# A Minibinder on an Archaeal Archease Domain, Residue by Residue

## The surface the binder covers

The target, an archease domain-containing protein from Archaea, offers a mixed surface: a greasy patch of helix and strand, a positively charged loop, and strand edges with free backbone groups. A 64-residue minibinder lies across it. Every structure here is computed, and so is every gain, loss or null result; nothing is measured.

Target sequence: MLPVNVFYKQKMQHTLQSTARPYVPDWMKSLGRCKYPKGEIMSSWPFGTTADIGLRVFSSSPEGVLKEAVLGMQNILLSAAEFDLPWHHSQWNIGKDDWDRMLVKVLEETLYRAEIHNEWVVDISFMLGKQLHCQVAWVDASEVEREVEIKAITRHDLQVRELGAAEQISSPYPEVPDIIGPGWIADVVFDI

Starting binder sequence: SELDDMPVITHIFERDEDGDLVLLNVWYLPGWKDAKELADDLDLDIERVVHEGEVYAILTPKKQ

This is the structural model for those sequences.
């Protein structure tokens, strides 16, 4: 299995600003003192079930859980670790709902976009307001080699929840380490 | 206006406990209407700036 984080290390020489860490340009610093958020710890672990593939995700935020789940799913599908393709941007708006339901909708939209619109998602970020707003970066899906097909996002053992400080969660799957909060986790099973 | 149809480089901020701005995201929106709808939905102030031929939206928390 390819490491999940390899997907995030794609190198686009002379990349668009959207592929680099966001920054405040010098001319904008007249707004006052500007800072960047602290680094987040985000991880995901795919695991094999009887006939399917599951994914556990950990992040410091529920938005981070959604992002890591999308990128983890895309990594399961890929046959190649890296590619150098032009990035495009789109926005999705997802109706506000429980986090587990929004997770499924986002994952389903990701699969739908690749299949129907030829848009292979390579990055995503979220802002929750009255709706869940998504900024999506994608590449031409016809240029992407895939190893696995996902038929559906199941609700089997689906969860998105917060872990309290010192709260520990384990897994019956050896690929998934014990995780200690605080933070957020998600579990999802893909029908392959 | 013609500016309303240009892509918008959208900087989204929050404030920390010291009152300093923290950059959360830089999004690329198709037009000014999209940036305004986002700011309204997030309950943020919005300012338009044109710099070196690019349209920027600056989304900041409302002051008390």
């Amino acid at each position: 299995m390819l490491p999940v984080n390899v997907f995030y290390k794609q190198k686009m020489q002379h990349t668009l600003q959207s592929t680099a860490r966001p920054y405040v340009p010098d001319w904008m610093k007249s707004l006052g003192r500007c800072k960047y958020p602290k680094g987040e710890i985000m991880s995901s672990w795919p695991f094999g079930t009887t006939a399917d593939i599951g994914l556990r995700v950990f992040s410091s935020s529920p938005e981070g859980v959604l992002k890591e789940a999308v990128l983890g799913m895309q990594n399961i599908l890929l046959s190649a670790a890296e590619f150098d393709l032009p990035w495009h941007h789109s926005q999705w708006n997802i109706g506000k709902d429980d986090w587990d339901r929004m997770l499924v909708k986002v994952l389903e939209e990701t699969l739908y976009r690749a299949e129907i619109h030829n848009e292979w998602v390579v990055d995503i970020s979220f802002m929750l307001g009255k709706q869940l707003h998504c900024q999506v970066a994608w590449v031409d899906a016809s240029e992407v080699e895939r190893e696995v097909e996902i038929k559906a996002i199941t609700r089997h053992d689906l969860q998105v929840r917060e872990l309290g400080a010192a709260e520990q969660i384990s897994s019956p799957y050896p690929e998934v380490p014990d995780i200690i909060g605080p933070g957020w986790i998600a579990d999802v099973v893909f029908d392959i | 206006s013609e500016l309303d149809d240009m892509p918008v480089i959208t900087h989204i901020f929050e404030r920390d406990e010291d009152g300093d701005l923290v950059l959360l995201n830089v999004w690329y929106l198709p037009g000014w209407k999209d940036a305004k709808e986002l700011a309204d939905d997030l309950d943020l102030d919005i300012e338009r700036v044109v710099h070196e031929g690019e349209v920027y939206a600056i989304l900041t928390p409302k002051k008390q």

The binder's strand 2 runs through the middle of the contact. Its Leu21 and Leu23 pair backbone to backbone with the target's Arg33 and Lys35, while Trp27 and Tyr28 reach the target's strands around Met127 and His89. Strand 1 brings Phe13 to the target's Met28 and Leu31, helix 1 sets Asp41 beside the target's Lys130 and His133, and strands 3 and 4 lean on the target's Trp27.

Each mutant is built from the template, the best design so far, and replaces it only if predicted to bind better.

## Strand 2 and the start of the helix

Q: Explain what four replacements do together: tryptophan in place of Leu21, glutamine in place of Leu24, serine in place of Asn25 and glutamic acid in place of Asp41. In the template, Leu21 packs against the target's Leu31 and Cys34, Leu24 against Met127, and Asn25 makes only slight contact. Asp41 hydrogen-bonds to His133 and to the backbone of Lys130 and Gln131.

A: They impair predicted binding severely, and the template stays. Trp21 keeps its strand pairing but now packs on Gly32, Gln24 loses Met127, and Glu41 loses its bond to Gln131. A likely contributor is polar glutamine where a greasy side chain met Met127, though the four changes can't be separated.

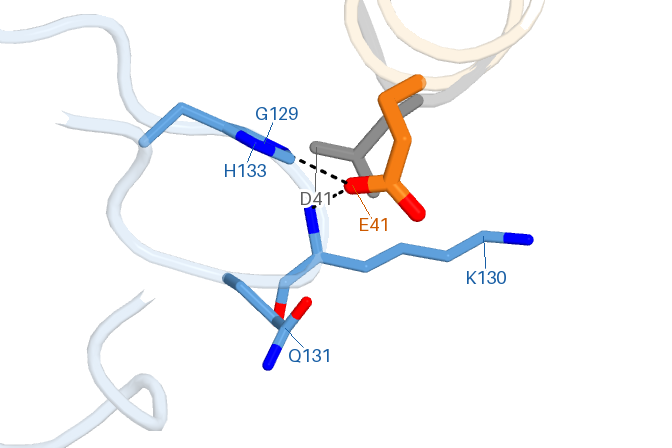
Close-up of glutamic acid in place of Asp41, with the old side chain gray, the new one orange and the target's Gly129, Lys130, Gln131 and His133 blue. Dashes in these pictures mark polar contacts in a single prediction; only those that persist from model to model count as bonds in the text.

Q: Would you kindly tell me whether isoleucine in place of Leu24, with phenylalanine in place of Trp27, is a gain or a loss? Leu24 packs on the target's Met127. The binder's Trp27 hydrogen-bonds to Ser125 and packs against Phe126, Met127, His133, Cys134 and Gln135.

A: Seemingly a gain, by the model's estimate, and this mutant becomes the template. Ile24 still packs on Met127, and Phe27 keeps most of its neighbors but gives up the bond to Ser125. The neighboring Asn25 now bonds to Ser125 and to the backbone of Phe126. Perhaps the smaller ring leaves room for that exchange.

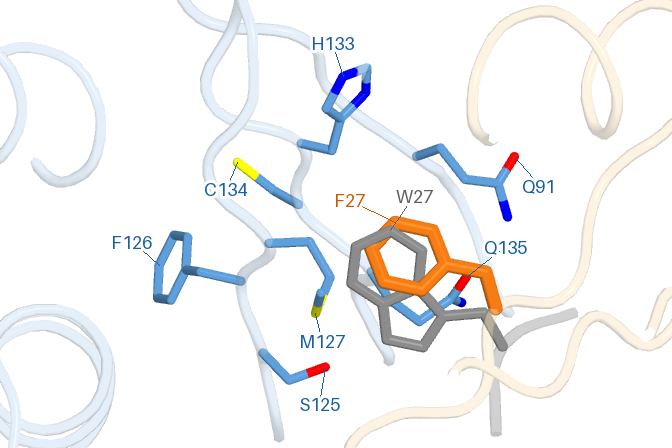
Close-up of phenylalanine in place of the binder's Trp27, beside the target's Gln91, Ser125, Phe126, Met127, His133, Cys134 and Gln135.

## Strand 1 and the charged loop

Q: Evaluate tryptophan in place of Phe13 with isoleucine in place of Val22: better binder, worse binder, or equivalent? Phe13, on strand 1, packs on the target's Val24, Met28 and Leu31; Val22, on strand 2, packs on Lys35, Tyr36 and Pro37.

A: Equivalent, as predicted, so the template stays. Trp13 holds Met28 and Leu31 and adds Gly32, while Ile22 keeps only Lys35. The binder's Asp16 and Asp18 lose their salt bridges to Lys35, but Leu23 gains backbone pairing. These shifts may simply offset one another.

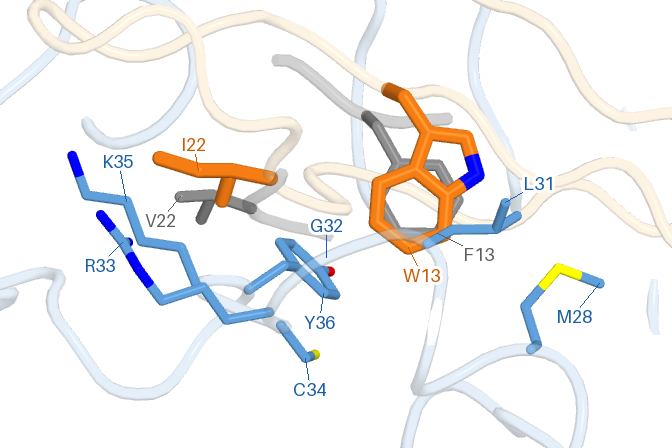
Close-up of tryptophan in place of Phe13 and isoleucine in place of Val22, with the target's Met28, Leu31, Gly32, Arg33, Cys34, Lys35 and Tyr36.

Q: Please excuse the basic question, but what do leucine in place of Asp20 and lysine in place of Leu38 do to affinity for the target? Asp20, on strand 2, forms salt bridges with the target's Arg33 and Lys35; Leu38, on helix 1, packs on His133.

A: They reduce it greatly, in the prediction, and the template is kept. The model can't place this mutant reliably, so its new contacts are unknown. One plausible reason is that leucine offers nothing polar to two positively charged residues.

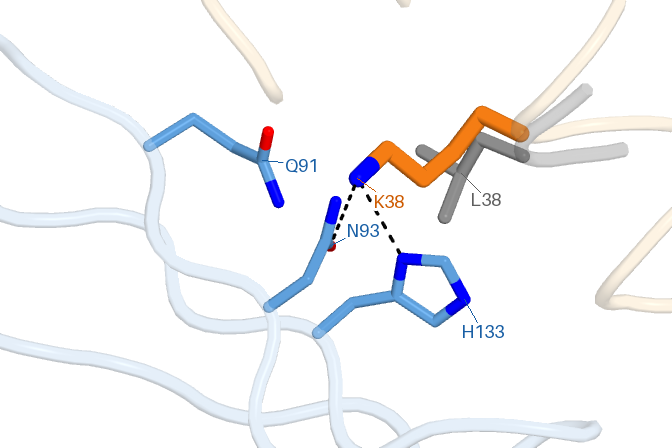
Close-up of lysine in place of Leu38, near the target's Gln91, Asn93 and His133.

Q: If valine in place of Ile12 and phenylalanine in place of Val22 were adopted, would they be worth keeping? Ile12, on strand 1, packs on the target's Met127; Val22 lies along Lys35, Tyr36 and Pro37.

A: No, predicted binding declines with them, and the template stands. Val12 still reaches Met127, but Phe22 touches only Lys35. Nearby, Phe13 loses Leu31, Leu21 loses Cys34 and Asp18 loses its salt bridge to Lys35. Phenylalanine's bulk may disturb the fit at position 22.

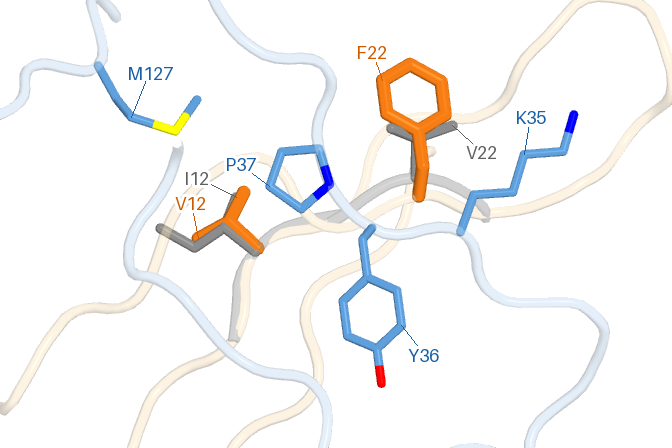
Close-up of phenylalanine in place of Val22 and valine in place of Ile12, with the target's Lys35, Tyr36, Pro37 and Met127.

## The middle of strand 2

Q: Should I prioritize arginine in place of Asn25 with glutamine in place of Asp41? Asn25 now hydrogen-bonds to the target's Ser125 and to the backbone of Phe126. Asp41 bonds to His133 and to the backbone of Lys130 and Gln131.

A: No, deprioritize them; modelled binding falls sharply, and the template remains. No dependable placement emerges for the mutant. Arginine is much larger than asparagine and carries a charge, which may be hard to accommodate there, but glutamine could be equally to blame.

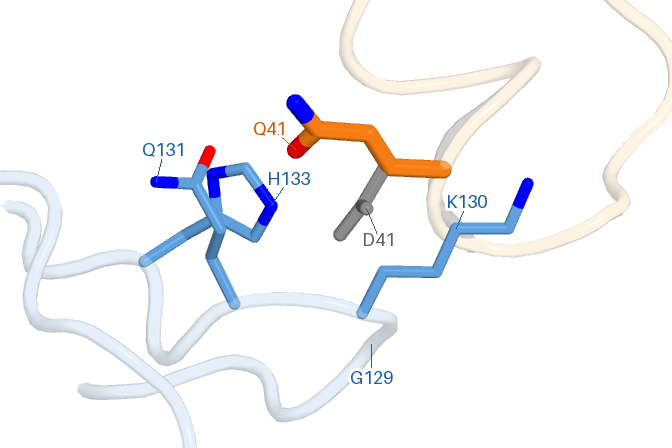
Close-up of glutamine in place of Asp41, laid onto the earlier design's pose, with the target's Gly129, Lys130, Gln131 and His133.

Q: Explain what phenylalanine in place of Tyr28 and tyrosine in place of Leu29 do to binding. Tyr28 packs on the target's His89 and Gln135, and its backbone bonds to Gln91 and Gln135; Leu29 packs on Gln91.

A: They enhance it, according to the prediction, and this mutant is the new template. Both new residues touch exactly what the old ones touched, so the contacts don't explain the gain.

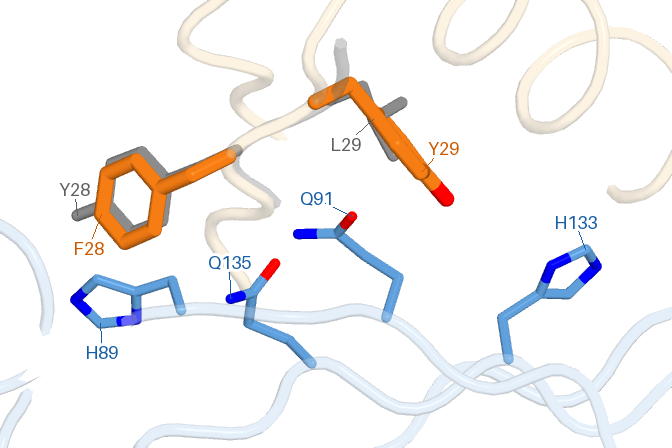
Close-up of phenylalanine in place of Tyr28 and tyrosine in place of Leu29, with the target's His89, Gln91, His133 and Gln135.

Q: Would you kindly tell me whether isoleucine in place of Phe13, with tyrosine in place of Phe27, is a gain or a loss? Phe13 packs on the target's Leu31; Phe27 packs on Met127, His133, Cys134 and Gln135.

A: Seemingly a loss, and a large one by the model's reckoning; the template stays. The new contacts can't be read with confidence. Tyrosine adds a polar hydroxyl to a ring packed against Met127, which may be costly, but isoleucine's share is unknown.

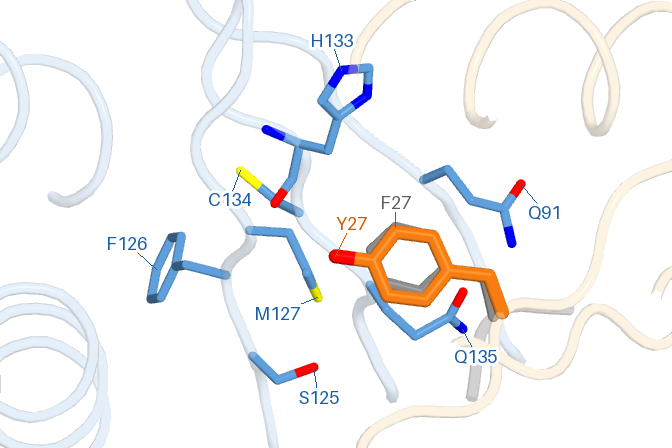
Close-up of tyrosine in place of Phe27, with the target's Gln91, Ser125, Phe126, Met127, His133, Cys134 and Gln135.

Q: Evaluate glutamic acid in place of Phe27 with tyrosine in place of Phe28: better binder, worse binder, or equivalent? Phe27 has the contacts just described, and Phe28 packs on the target's His89 and Gln135 while its backbone bonds to Gln91 and Gln135.

A: A much worse binder, the computation suggests, so the template holds. The mutant's pose is too uncertain to interpret. A negative charge is a poor substitute for a greasy ring against Met127, the likeliest problem here.

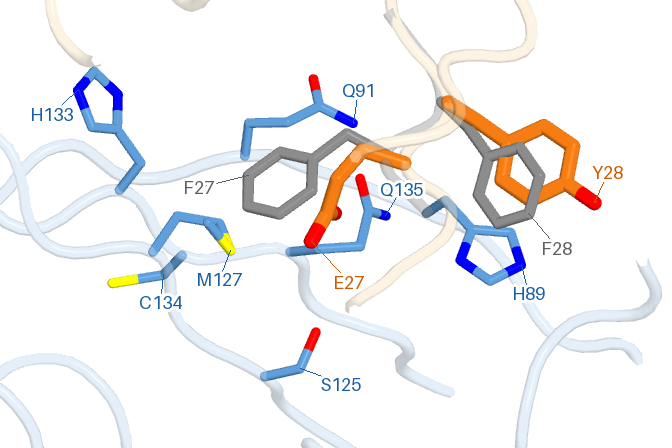
Close-up of tyrosine in place of Phe28 and glutamic acid in place of Phe27, laid onto the earlier design's pose, with the target's His89, Gln91, Ser125, Met127, His133, Cys134 and Gln135.

Q: Please excuse the basic question, but what do valine in place of Phe27 and glutamine in place of Phe28 do to affinity? The old pair covers the target's Met127, His133 and Cys134 on one side and His89 on the other, with both rings near Gln135.

A: They reduce it greatly, in the model's view, and the template is unchanged. Again no trustworthy pose results. Two rings disappear at once, so less surface is probably covered, but which loss matters more can't be told.

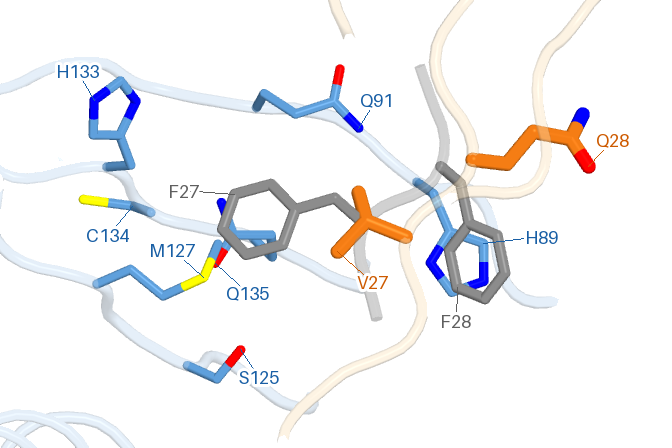
Close-up of valine in place of Phe27 and glutamine in place of Phe28, with the target's His89, Gln91, Ser125, Met127, His133, Cys134 and Gln135.

Q: If glutamine in place of Phe13, histidine in place of Asp18, valine in place of Ile24 and isoleucine in place of Phe27 were adopted, would they be worth keeping? Phe13 packs on the target's Leu31, Asp18 forms a salt bridge with Lys35, Ile24 packs on Met127, and Phe27 spans Met127 to Gln135.

A: No, predicted binding drops steeply with them, and the template stays. The new interface isn't resolved. Isoleucine is greasy but lacks a flat ring, which may matter at position 27; with four changes, that is only a suspicion.

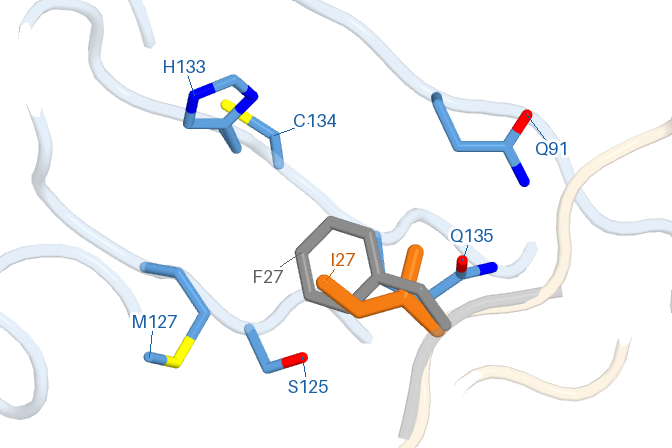
Close-up of isoleucine in place of Phe27, laid onto the earlier design's pose, with the target's Gln91, Ser125, Met127, His133, Cys134 and Gln135.

## From the outer strands back to the helix

Q: Should I prioritize threonine in place of Val8, tyrosine in place of Phe28, glutamic acid in place of Val49 and tyrosine in place of His51? Val8, on strand 1, has no lasting contact with the target. Phe28 sits by His89 and Gln135, and Val49 and His51, on strand 3, both pack on the target's Trp27.

A: Yes, prioritize them; binding is predicted to rise, and this mutant becomes the template. Tyr28, Glu49 and Tyr51 keep the contacts of the residues they replace, and Thr8 still has none. The contacts therefore leave the gain unexplained.

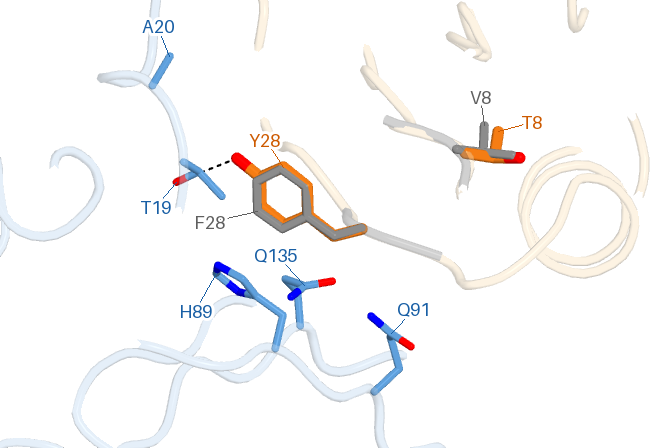
Close-up of tyrosine in place of Phe28 and threonine in place of Val8, with the target's Thr19, Ala20, His89, Gln91 and Gln135.

Q: Explain what proline in place of Tyr28 and threonine in place of Asp41 do to binding. Tyr28 packs on the target's His89 and Gln135 and bonds through its backbone to Gln91 and Gln135; Asp41 bonds to His133 and to the backbone of Lys130 and Gln131.

A: They impair it badly, by prediction, and the template stays. The model settles on no clear arrangement. Proline suits a strand poorly, especially where the backbone itself bonds to the target, though losing Asp41 may also hurt.

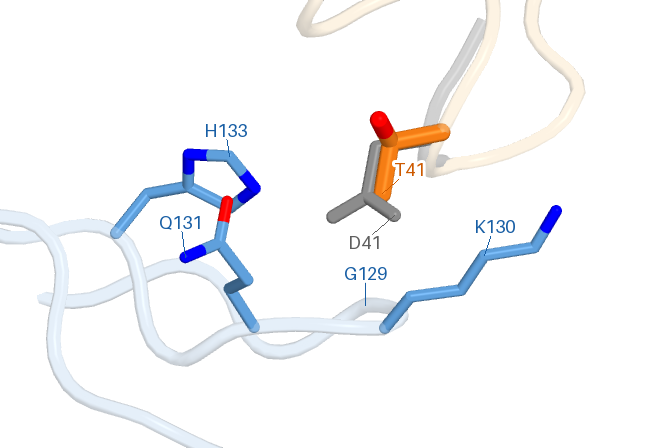
Close-up of threonine in place of Asp41, laid onto the earlier design's pose, with the target's Gly129, Lys130, Gln131 and His133.

Q: Would you kindly tell me whether glutamine in place of Asp20, with valine in place of Ile24, is a gain or a loss? Asp20 forms salt bridges with the target's Arg33 and Lys35; Ile24 packs on Met127.

A: Seemingly neither; the model calls it a wash, and the template is kept. Gln20 only grazes Arg33 and Lys35, while Val24 still packs on Met127. Asp18 also loses its salt bridge to Lys35. Why losing these charge pairs costs so little isn't clear from the contacts.

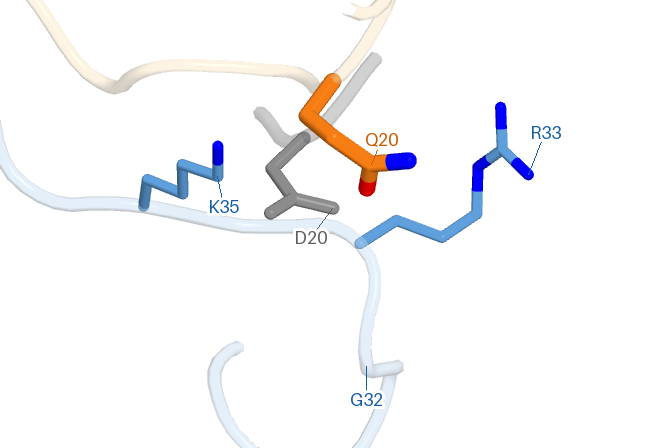
Close-up of glutamine in place of Asp20, with the target's Gly32, Arg33 and Lys35.

Q: Evaluate glutamic acid in place of Val22, glutamine in place of Leu23, proline in place of Tyr29 and arginine in place of Pro30: better binder, worse binder, or equivalent? Val22 packs on the target's Lys35 and Pro37. Leu23 packs on Tyr23 and Val24 and pairs with Lys35 through its backbone. Tyr29 packs on Gln91, which Pro30 just brushes.

A: A far worse binder, as computed, and the template stays. Glu22 bonds to the backbone of Lys38 and Gln23 to that of Pro22 and Tyr23, yet position 23 loses its pairing with Lys35. Pro29 barely meets Gln91, and Arg30 meets nothing steadily. The lost strand pairing may outweigh the new bonds.

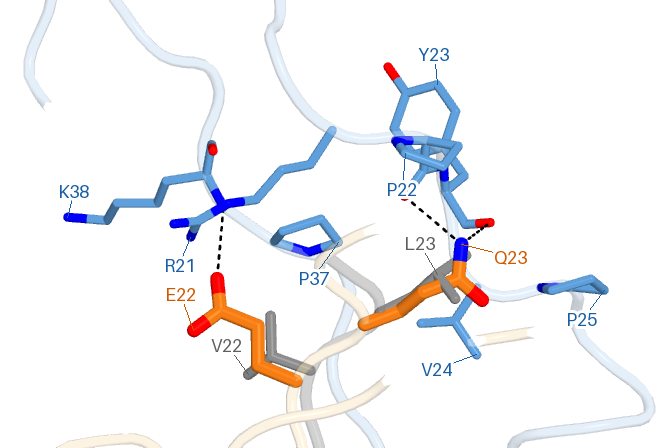
Close-up of glutamine in place of Leu23 and glutamic acid in place of Val22, with the target's Arg21, Pro22, Tyr23, Val24, Pro25, Pro37 and Lys38.

Q: Please excuse the basic question, but what do leucine in place of Tyr29 and isoleucine in place of Leu38 do to affinity? Tyr29 packs on the target's Gln91, and Leu38, on helix 1, packs on His133.

A: They reduce it greatly, the prediction says, so the template stays. Leu29 still packs on Gln91 and Ile38 on His133. The contacts don't account for so large a drop.

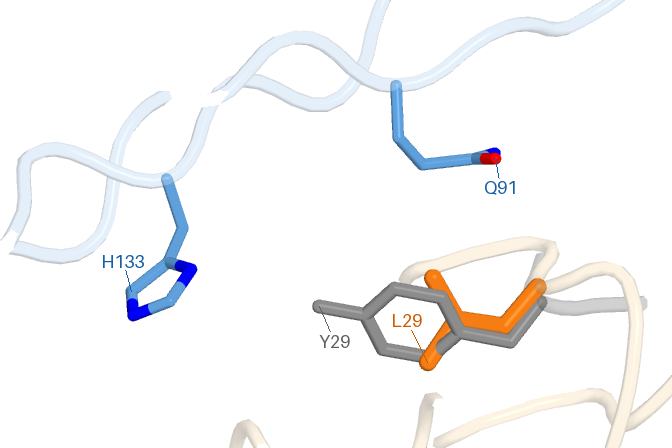
Close-up of leucine in place of Tyr29, with the target's Gln91 and His133.

## The whole interface

The best design overall is the mutant that introduces Thr8, Glu49 and Tyr51 and restores Tyr28. It also carries Ile24, Phe27 and Tyr29 from earlier rounds, and it is predicted to bind far better than the starting design.

Final binder sequence: SELDDMPTITHIFERDEDGDLVLINVFYYPGWKDAKELADDLDLDIEREVYEGEVYAILTPKKQ

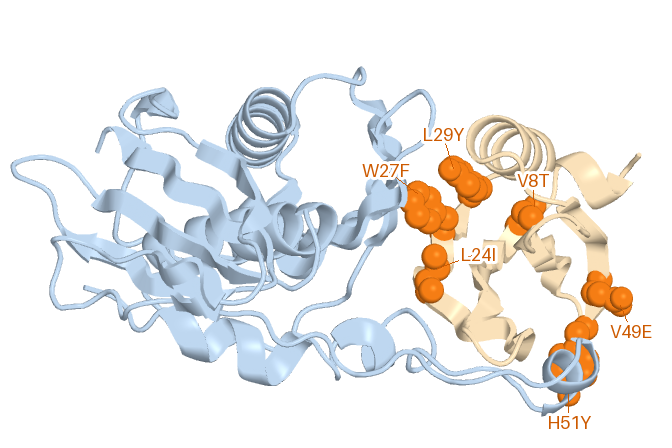
The whole final complex, with the target pale blue, the binder pale orange and the side chains that differ from the start shown as orange spheres.

## What this target wants from a binder

The predictions favor a greasy, aromatic center on strand 2. Phenylalanine at position 27 suits the patch formed by the target's Met127, His133, Cys134 and Gln135; mutants with tyrosine, glutamic acid, valine or isoleucine there all fare far worse, though always with other changes. Position 24 wants a greasy branched side chain against Met127, and isoleucine or valine seems to serve. Position 28 accepts tyrosine or phenylalanine, while the mutants with glutamine or proline fail.

Small polar and acidic residues matter at the edges. Asn25 bonds to the target's Ser125 and Phe126, and Asp41 reaches Lys130, Gln131 and His133. Every mutant that changes Asp41, even to glutamic acid, is predicted to be far worse, but none changes it alone. Near Arg33 and Lys35, aspartic acid at position 20 is a sensible choice, yet glutamine appears tolerable and leucine is doubtful.

Elsewhere, an aromatic residue at position 13, a modest greasy one at 22, tyrosine at 29 and leucine at 38 are the safer choices. Glu49 and Tyr51 sit well against the target's Trp27, though their separate worth is untested. Best avoided are proline within strand 2, charge at position 27, and anything that breaks the backbone pairing with Lys35.